The target was the FlgD/Vpr Ig-like domain-containing protein from a Poribacteria bacterium.

Target sequence: MVENWIHLAEKEDDGSEEFSQGISMLREILESLKPDETLLMNNYPNPFNPETWIPYHLSQDSDVVIRIYDTTGKIVRTLDMGFQSFGYYAGRDKSAYWDGRTENGELVSSGTYFYQLETDQYSETRKMVILK

Starting minibinder sequence: MSERKKKKFEEVYEKLLEIVEKYKEASEIPEPTDDQDEEYESIEESLDDNLQYLFFLMRNKKQ

The predicted pose of the binder on its target:
């Protein structure tokens, strides 16, 4: 949204004070929209059966991968979110989604699992609980 | 650029900052209700409308 307005303004930039002021303000608005930090949040629902959403914020454009582990440290599932712009990935339509299945499509058992958000510059792991 | 136009820029900028704060609060809600989703959409529309007005101020040299 704001990036599209910046691109449009830069294409039409005529060197005037109006454009200089407007582009500066657009860039300040863009910066103010960015999350202060990249942050992994608590999954919801928790406990869950069989599905959950994994919310997070991105303070900068990132390649995002979420890895799900069992208590032994074995990867159960990888959710490759791909390249994502900065923003708030907290609602059901934007959060990462896990259906409670392994890479092979099998439902996991009740218990404790861990989900890790990883980007080039950020890594954090949190605990979640499946209660069937 | 006239002082009147500088004030218009400042007014829309302050409005945009206000809308941004509301946008961030709404965007952080992990499991929004239907009412919260409607408010989020309204905030997005207000943000885009005011960005459009800012762009109008940039293009319209007669104000």
């Amino acid at each position: 949204m704001v990036e599209n307005w910046i691109h449009l303004a830069e294409k039409e930039d005529d060197g005037s004070e109006e454009f200089s002021q407007g582009i500066s303000m657009l860039r300040e608005i863009l910066e103010s929209l960015k999350p202060d930090e990249t942050l992994l949040m608590n999954n919801y629902p928790n406990p869950f059966n069989p599905e959950t959403w994994i919310p997070y914020h991105l303070s900068q454009d990132s390649d995002v991968v979420i890895r799900i582990y069992d208590t032994t440290g074995k990867i159960v599932r990888t959710l490759d979110m791909g390249f994502q712009s900065f923003g708030y990935y907290a609602g059901r339509d934007k959060s990462a989604y896990w259906d409670g299945r392994t890479e092979n499509g099998e439902l996991v058992s009740s218990g404790t699992y861990f989900y890790q958000l990883e980007t080039d510059q950020y890594s954090e792991t949190r605990k979640m609980v499946i209660l069937k | 650029m006239s002082e009147r136009k500088k004030k218009k820029f400042e007014e829309v900028y302050e409005k945009l900052l206000e809308i941004v704060e509301k946008y961030k609060e709404a965007s952080e809600i992990p499991e929004p209700t239907d009412d919260q989703d409607e408010e989020y959409e309204s905030i997005e529309e207000s943000l885009d409308d005011n960005l459009q007005y800012l762009f109008f101020l940039m293009r319209n040299k007669k104000q």

All structures and effects on binding described here were computed by prediction, and none was measured.

When E44S/F55M was modeled in the binder's second helix, the complex with the target was essentially unaffected. Methionine at 55 covered the target's W5, L8 and A9 as phenylalanine had, suggesting that a flexible hydrophobic side chain could serve there. Binder E44 had only grazed target M1, so serine had little to lose. The starting design remained the incumbent.

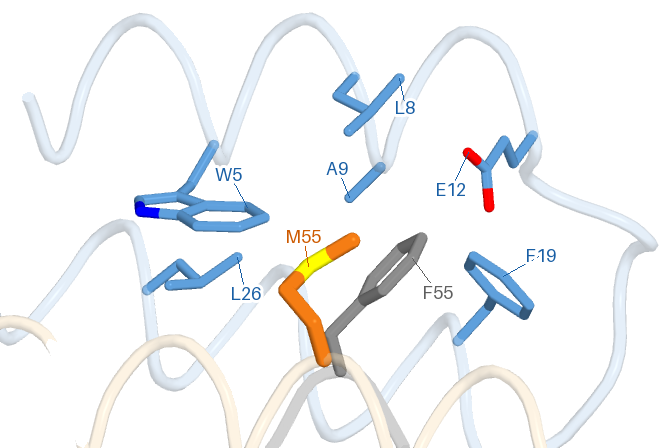
F55M beside target W5, L8, A9, E12, F19 and L26, with the old side chain in gray, the new one in orange and target residues in blue. These views use one predicted model apiece and draw its polar contacts as dashes; only those that persist from model to model count as bonds in the text.

E28S, in the first helix, was predicted to improve binding. The glutamate had rested against target H57 and Y88, whereas serine only brushed these and nearby M41 and A90. Binder P30 also lost its backbone hydrogen bond to target Y44. The contacts did not explain the gain, although removing a charge from a partly covered site may have helped. This candidate became the incumbent.

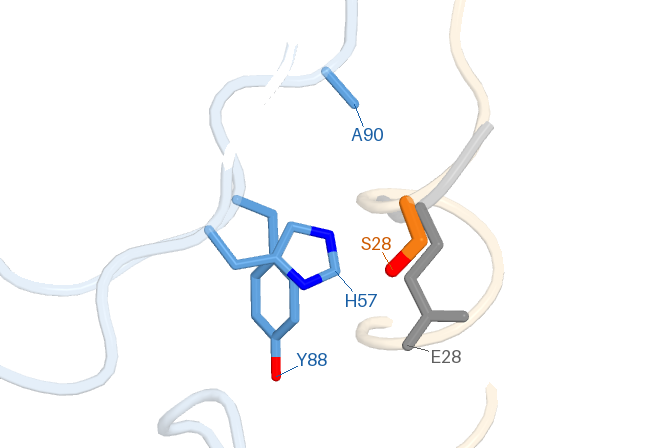
E28S with target H57, Y88 and A90.

The S27H/M58R candidate showed a large predicted loss of affinity. It could not be placed on the target with confidence, so its contacts were unknown. In the incumbent, S27 lay against target Y88, and M58, in the second helix, sat among target A9, F19, G22 and L26. A charge in that largely nonpolar pocket was a plausible cause, but so was a bulkier residue at 27. Both substitutions were discarded.

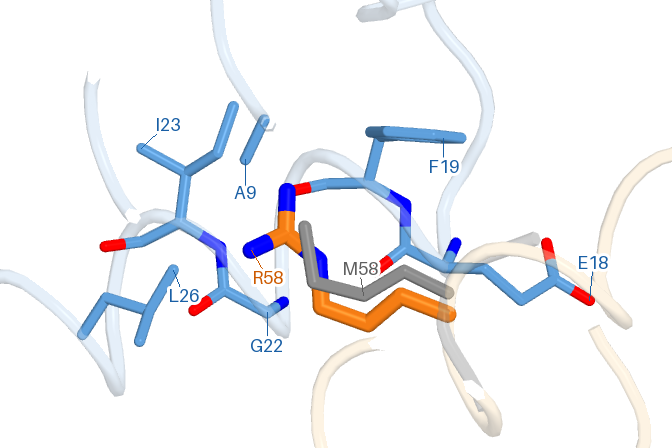
M58R, laid onto the earlier design's pose, with target A9, E18, F19, G22, I23 and L26.

Modeling Y23I/L51S gave a strongly destabilized complex. In the first helix, tyrosine had packed against target L33 and Y88, but isoleucine scarcely reached L33. In the second, serine kept leucine's contact with target W5 while losing M1 and V2. Salt bridges from binder K24 to target D36 and binder E31 to target R92 also vanished. Either shortened side chain could have been responsible, and the incumbent stood.

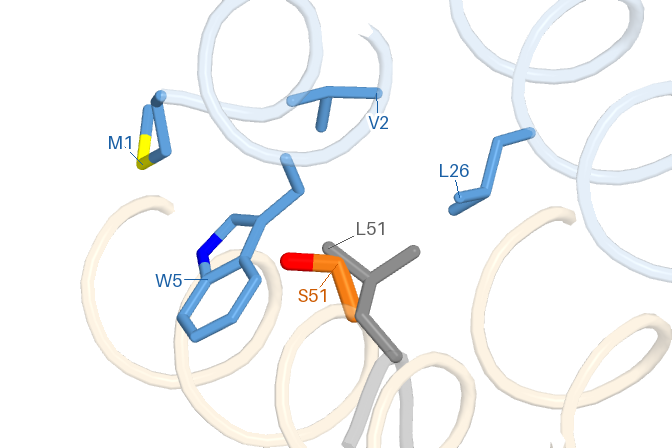
L51S with target M1, V2, W5 and L26.

L57N was expected to make little difference to binding. Leucine and asparagine alike made only glancing contact with target E18, so this second-helix position appeared peripheral enough to accept a polar group. The substitution was not kept.

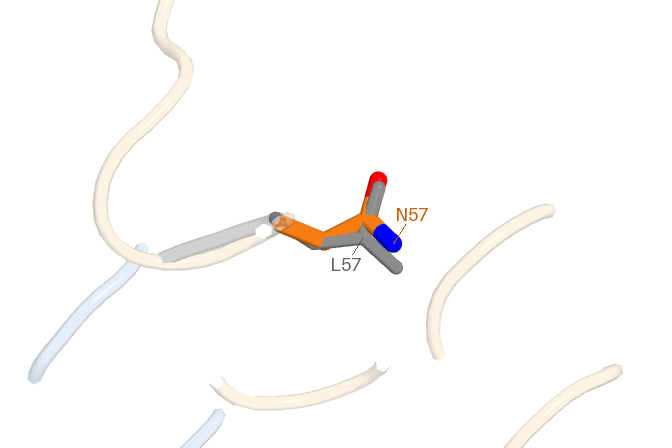
L57N, with no target residue close enough to be drawn.

For S27A/Y40L, the prediction was a gain in affinity. Alanine, which favors helices more than serine does, still packed on target Y88. Leucine at 40, in the second helix, gave up tyrosine's hydrogen bond to target K94 and found no steady partner. Elsewhere, binder K24 gained a hydrogen bond to the backbone of target K34, and binder P30 settled against target M41 and P55. The benefit may therefore have come from a subtle reseating, attributable to neither substitution alone. The pair entered the incumbent.

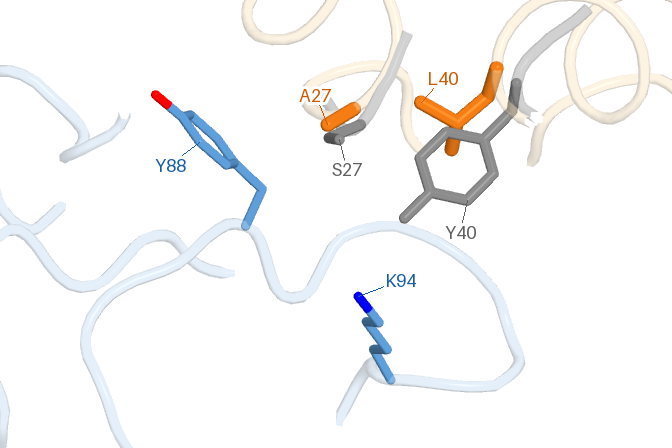
S27A/Y40L with target Y88 and K94.

When F55H was modeled, the stability of the complex hardly changed. Histidine kept the packing on target W5 and L8, lost A9 and formed a hydrogen bond to E12. The polar contact may have offset the lost nonpolar one, but F55 was retained.

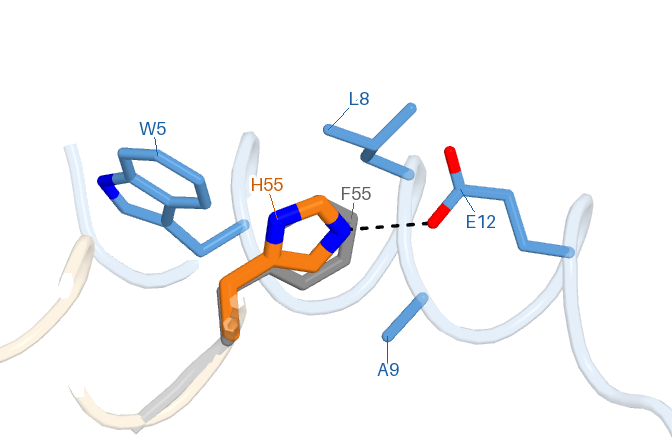
F55H with target W5, L8, A9 and E12.

L51S on its own left predicted binding about the same. Serine again touched only target W5, losing M1 and V2, but binder L47 now packed on target V2 and L33, perhaps compensating. This cast suspicion on Y23I for the earlier loss, although the background had since changed. The incumbent stayed.

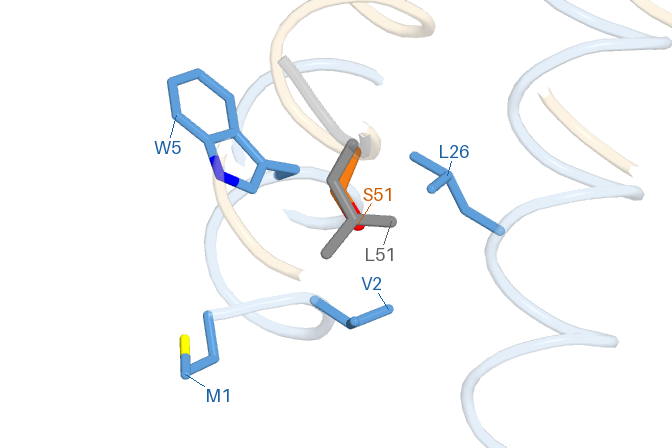
L51S alone, with target M1, V2, W5 and L26.

The F9R/L47Y candidate was predicted to lose affinity. In the first helix, F9 had lain across target E18, Q21 and M25. Arginine kept M25 but exchanged the other packing for hydrogen bonds to Q21 and the E18 backbone. Tyrosine at 47, in the second helix, reached target I29 and L33 instead of M1, while binder L17 lost I29. Both poorer nonpolar coverage and crowding were possible causes, and the pair was dropped.

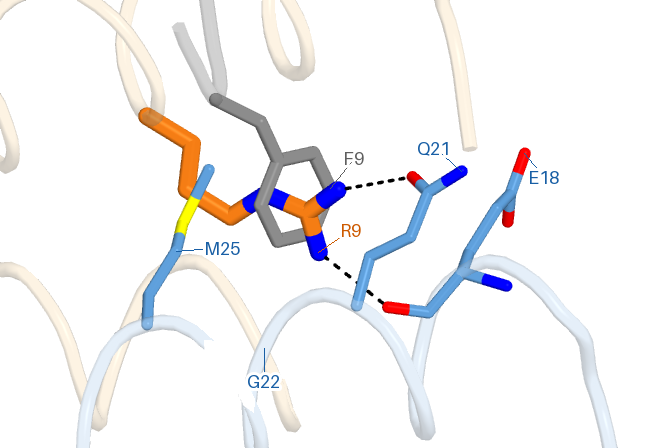
F9R with target E18, Q21, G22 and M25.

With E31Q modeled in the loop between the helices, the complex was about as stable as before. Glutamine preserved the packing on target Y44 but lost the salt bridge to R92. That ion pair apparently contributed little, as is common near solvent. The incumbent was unchanged.

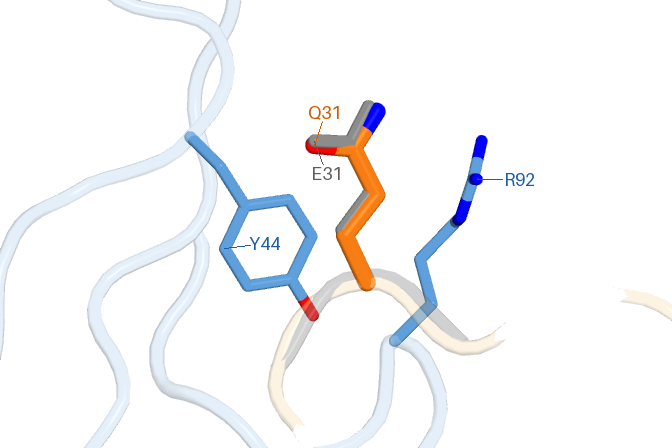
E31Q with target Y44 and R92.

F9I/A27M was predicted to impair binding. Isoleucine touched only target M25, leaving the E18 and Q21 surfaces that the ring had covered. Methionine packed on target Y88 as alanine had, but binder Y23 lost its own contact with Y88. Position 9 may have needed a broad ring, or position 27 a small residue. Neither substitution was carried forward.

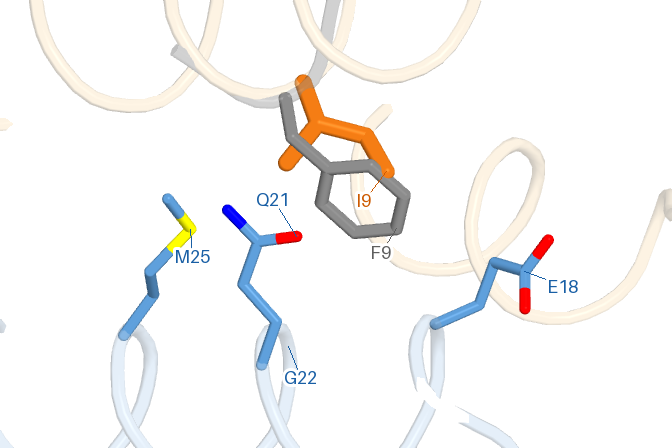
F9I with target E18, Q21, G22 and M25.

For K24Y/M58K, predicted affinity fell sharply. In the first helix, tyrosine merely packed on target L33, forfeiting lysine's hydrogen bonds to the S32 and K34 backbone, its salt bridge to D36 and its packing on Y88. Lysine at 58 abandoned target E18, G22 and L26 and paired with the acidic E12 and D14, while the binder shifted on the target. This again suggested that the pocket disfavored a positive charge, though K24Y may have shared the blame. The incumbent held.

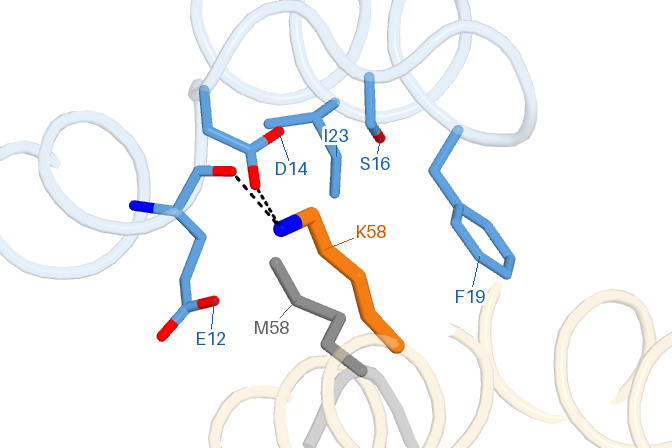
M58K, with the old binder laid onto the new pose, beside target E12, D14, S16, F19 and I23.

When E31W/L54S was modeled, the complex was neither stabilized nor destabilized appreciably. Tryptophan replaced the salt bridge with packing across target Y44, W53 and R92, and its backbone hydrogen-bonded to that of A90. Serine at 54, in the second helix, largely withdrew from target M25 and L26, although binder V12 and L16 picked up M25. A gain and a loss may have canceled, or both may have been minor. The pair was not adopted.

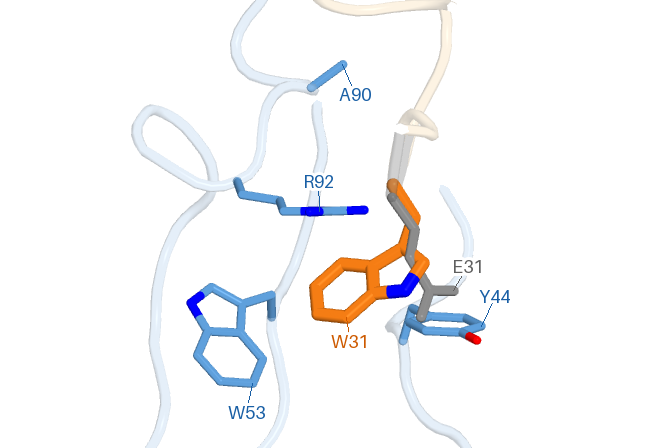
E31W with target Y44, W53, A90 and R92.

Y23I/E44L was expected to weaken binding. Isoleucine held target L33 but lost Y88, while leucine at 44, like glutamate, barely reached target M1. Because both candidates containing Y23I had fared worse, the missing aromatic contact was the likelier cause, although it was never tested alone. The incumbent was kept.

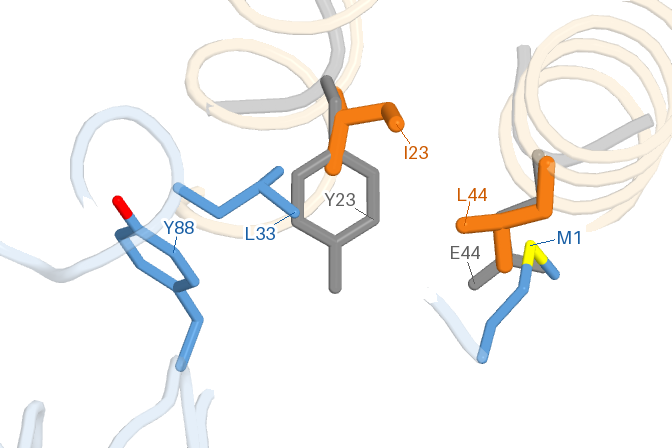
Y23I/E44L with target M1, L33 and Y88.

The D37L/L51S candidate brought a predicted gain in affinity. Aspartate at 37, early in the second helix, had lacked a steady partner, whereas leucine packed on target Y44 and R92, whose ring and long aliphatic stem suit a hydrophobic neighbor. Serine at 51 again retained only target W5. Binder Y23 gained a hydrogen bond to the backbone of target Y88, and the backbone of binder A27 gained one to target H57, while binder K24 lost its bonds to target K34 and D36. Since L51S alone had been neutral in the same background, D37L appeared to drive the gain. Both passed into the incumbent.

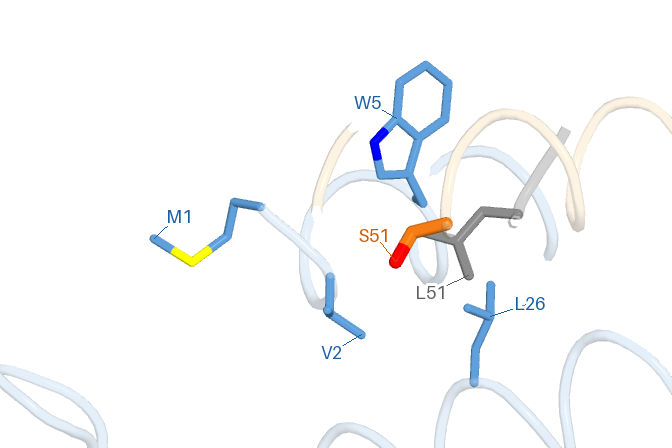
L51S, made together with D37L, beside target M1, V2, W5 and L26.

Modeling K5R in the first helix left the complex essentially unaffected. Arginine formed a salt bridge with target E18, which lysine had scarcely touched, but this added ion pair brought no evident benefit. K5 was retained.

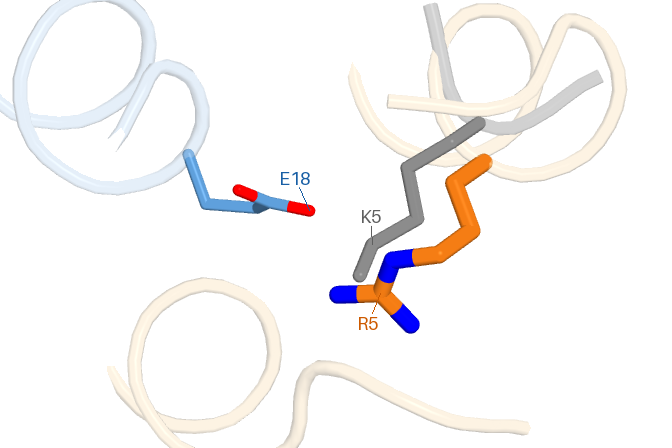
K5R with target E18.

A27S had little effect on predicted binding. Serine preserved both the packing on target Y88 and the backbone hydrogen bond to H57, so either small residue appeared to fit. This hinted that Y40L had mattered more in the earlier pair, though in a different background. Alanine stayed.

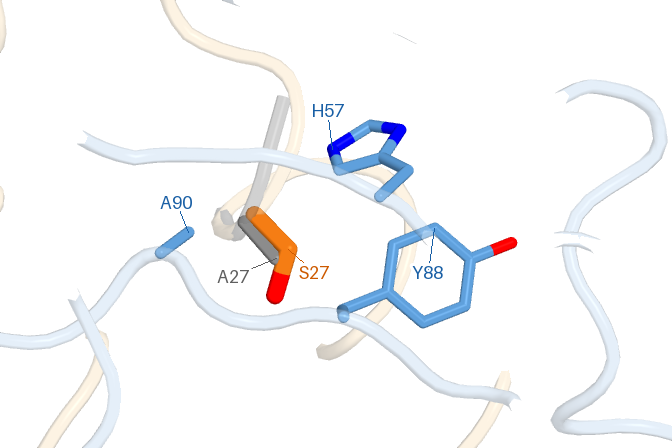
A27S with target H57, Y88 and A90.

The last incumbent, S27A/E28S/D37L/Y40L/L51S, was the best design overall, with a confidently modeled interface and much better predicted binding than the start.

Final sequence: MSERKKKKFEEVYEKLLEIVEKYKEAASIPEPTDDQLEELESIEESLDDNSQYLFFLMRNKKQ

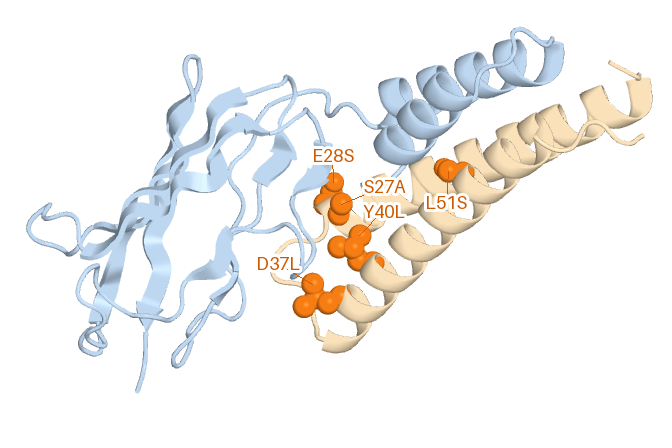
The final complex, with the target in pale blue, the binder in pale orange and side chains that differ from the start as orange spheres.

The predictions favored a binder that covered the target's helices with nonpolar and aromatic side chains. Binder F9 and Y13 lay over target M25, binder L16, L17 and V20 lined target I29 and L33, and binder M58 filled the pocket by target F19, G22 and L26. Of these, only 9 and 58 were varied. Beside target W5 and L8, position 55 accepted phenylalanine, methionine or histidine, and position 51 tolerated serine.

Around target Y88, the preferred arrangement was tyrosine at binder position 23, lysine at 24 and small residues at 27 and 28. Leucine was favored at 37, against target Y44 and R92, and accompanied a gain at 40, where it ended up against target A90. The changes to avoid, each inferred from paired substitutions, were a positive charge at 58, loss of the rings at 9 and 23, and added bulk at 24, 27 or 47. Adding or removing a salt bridge at 5 or 31 made little difference to predicted binding.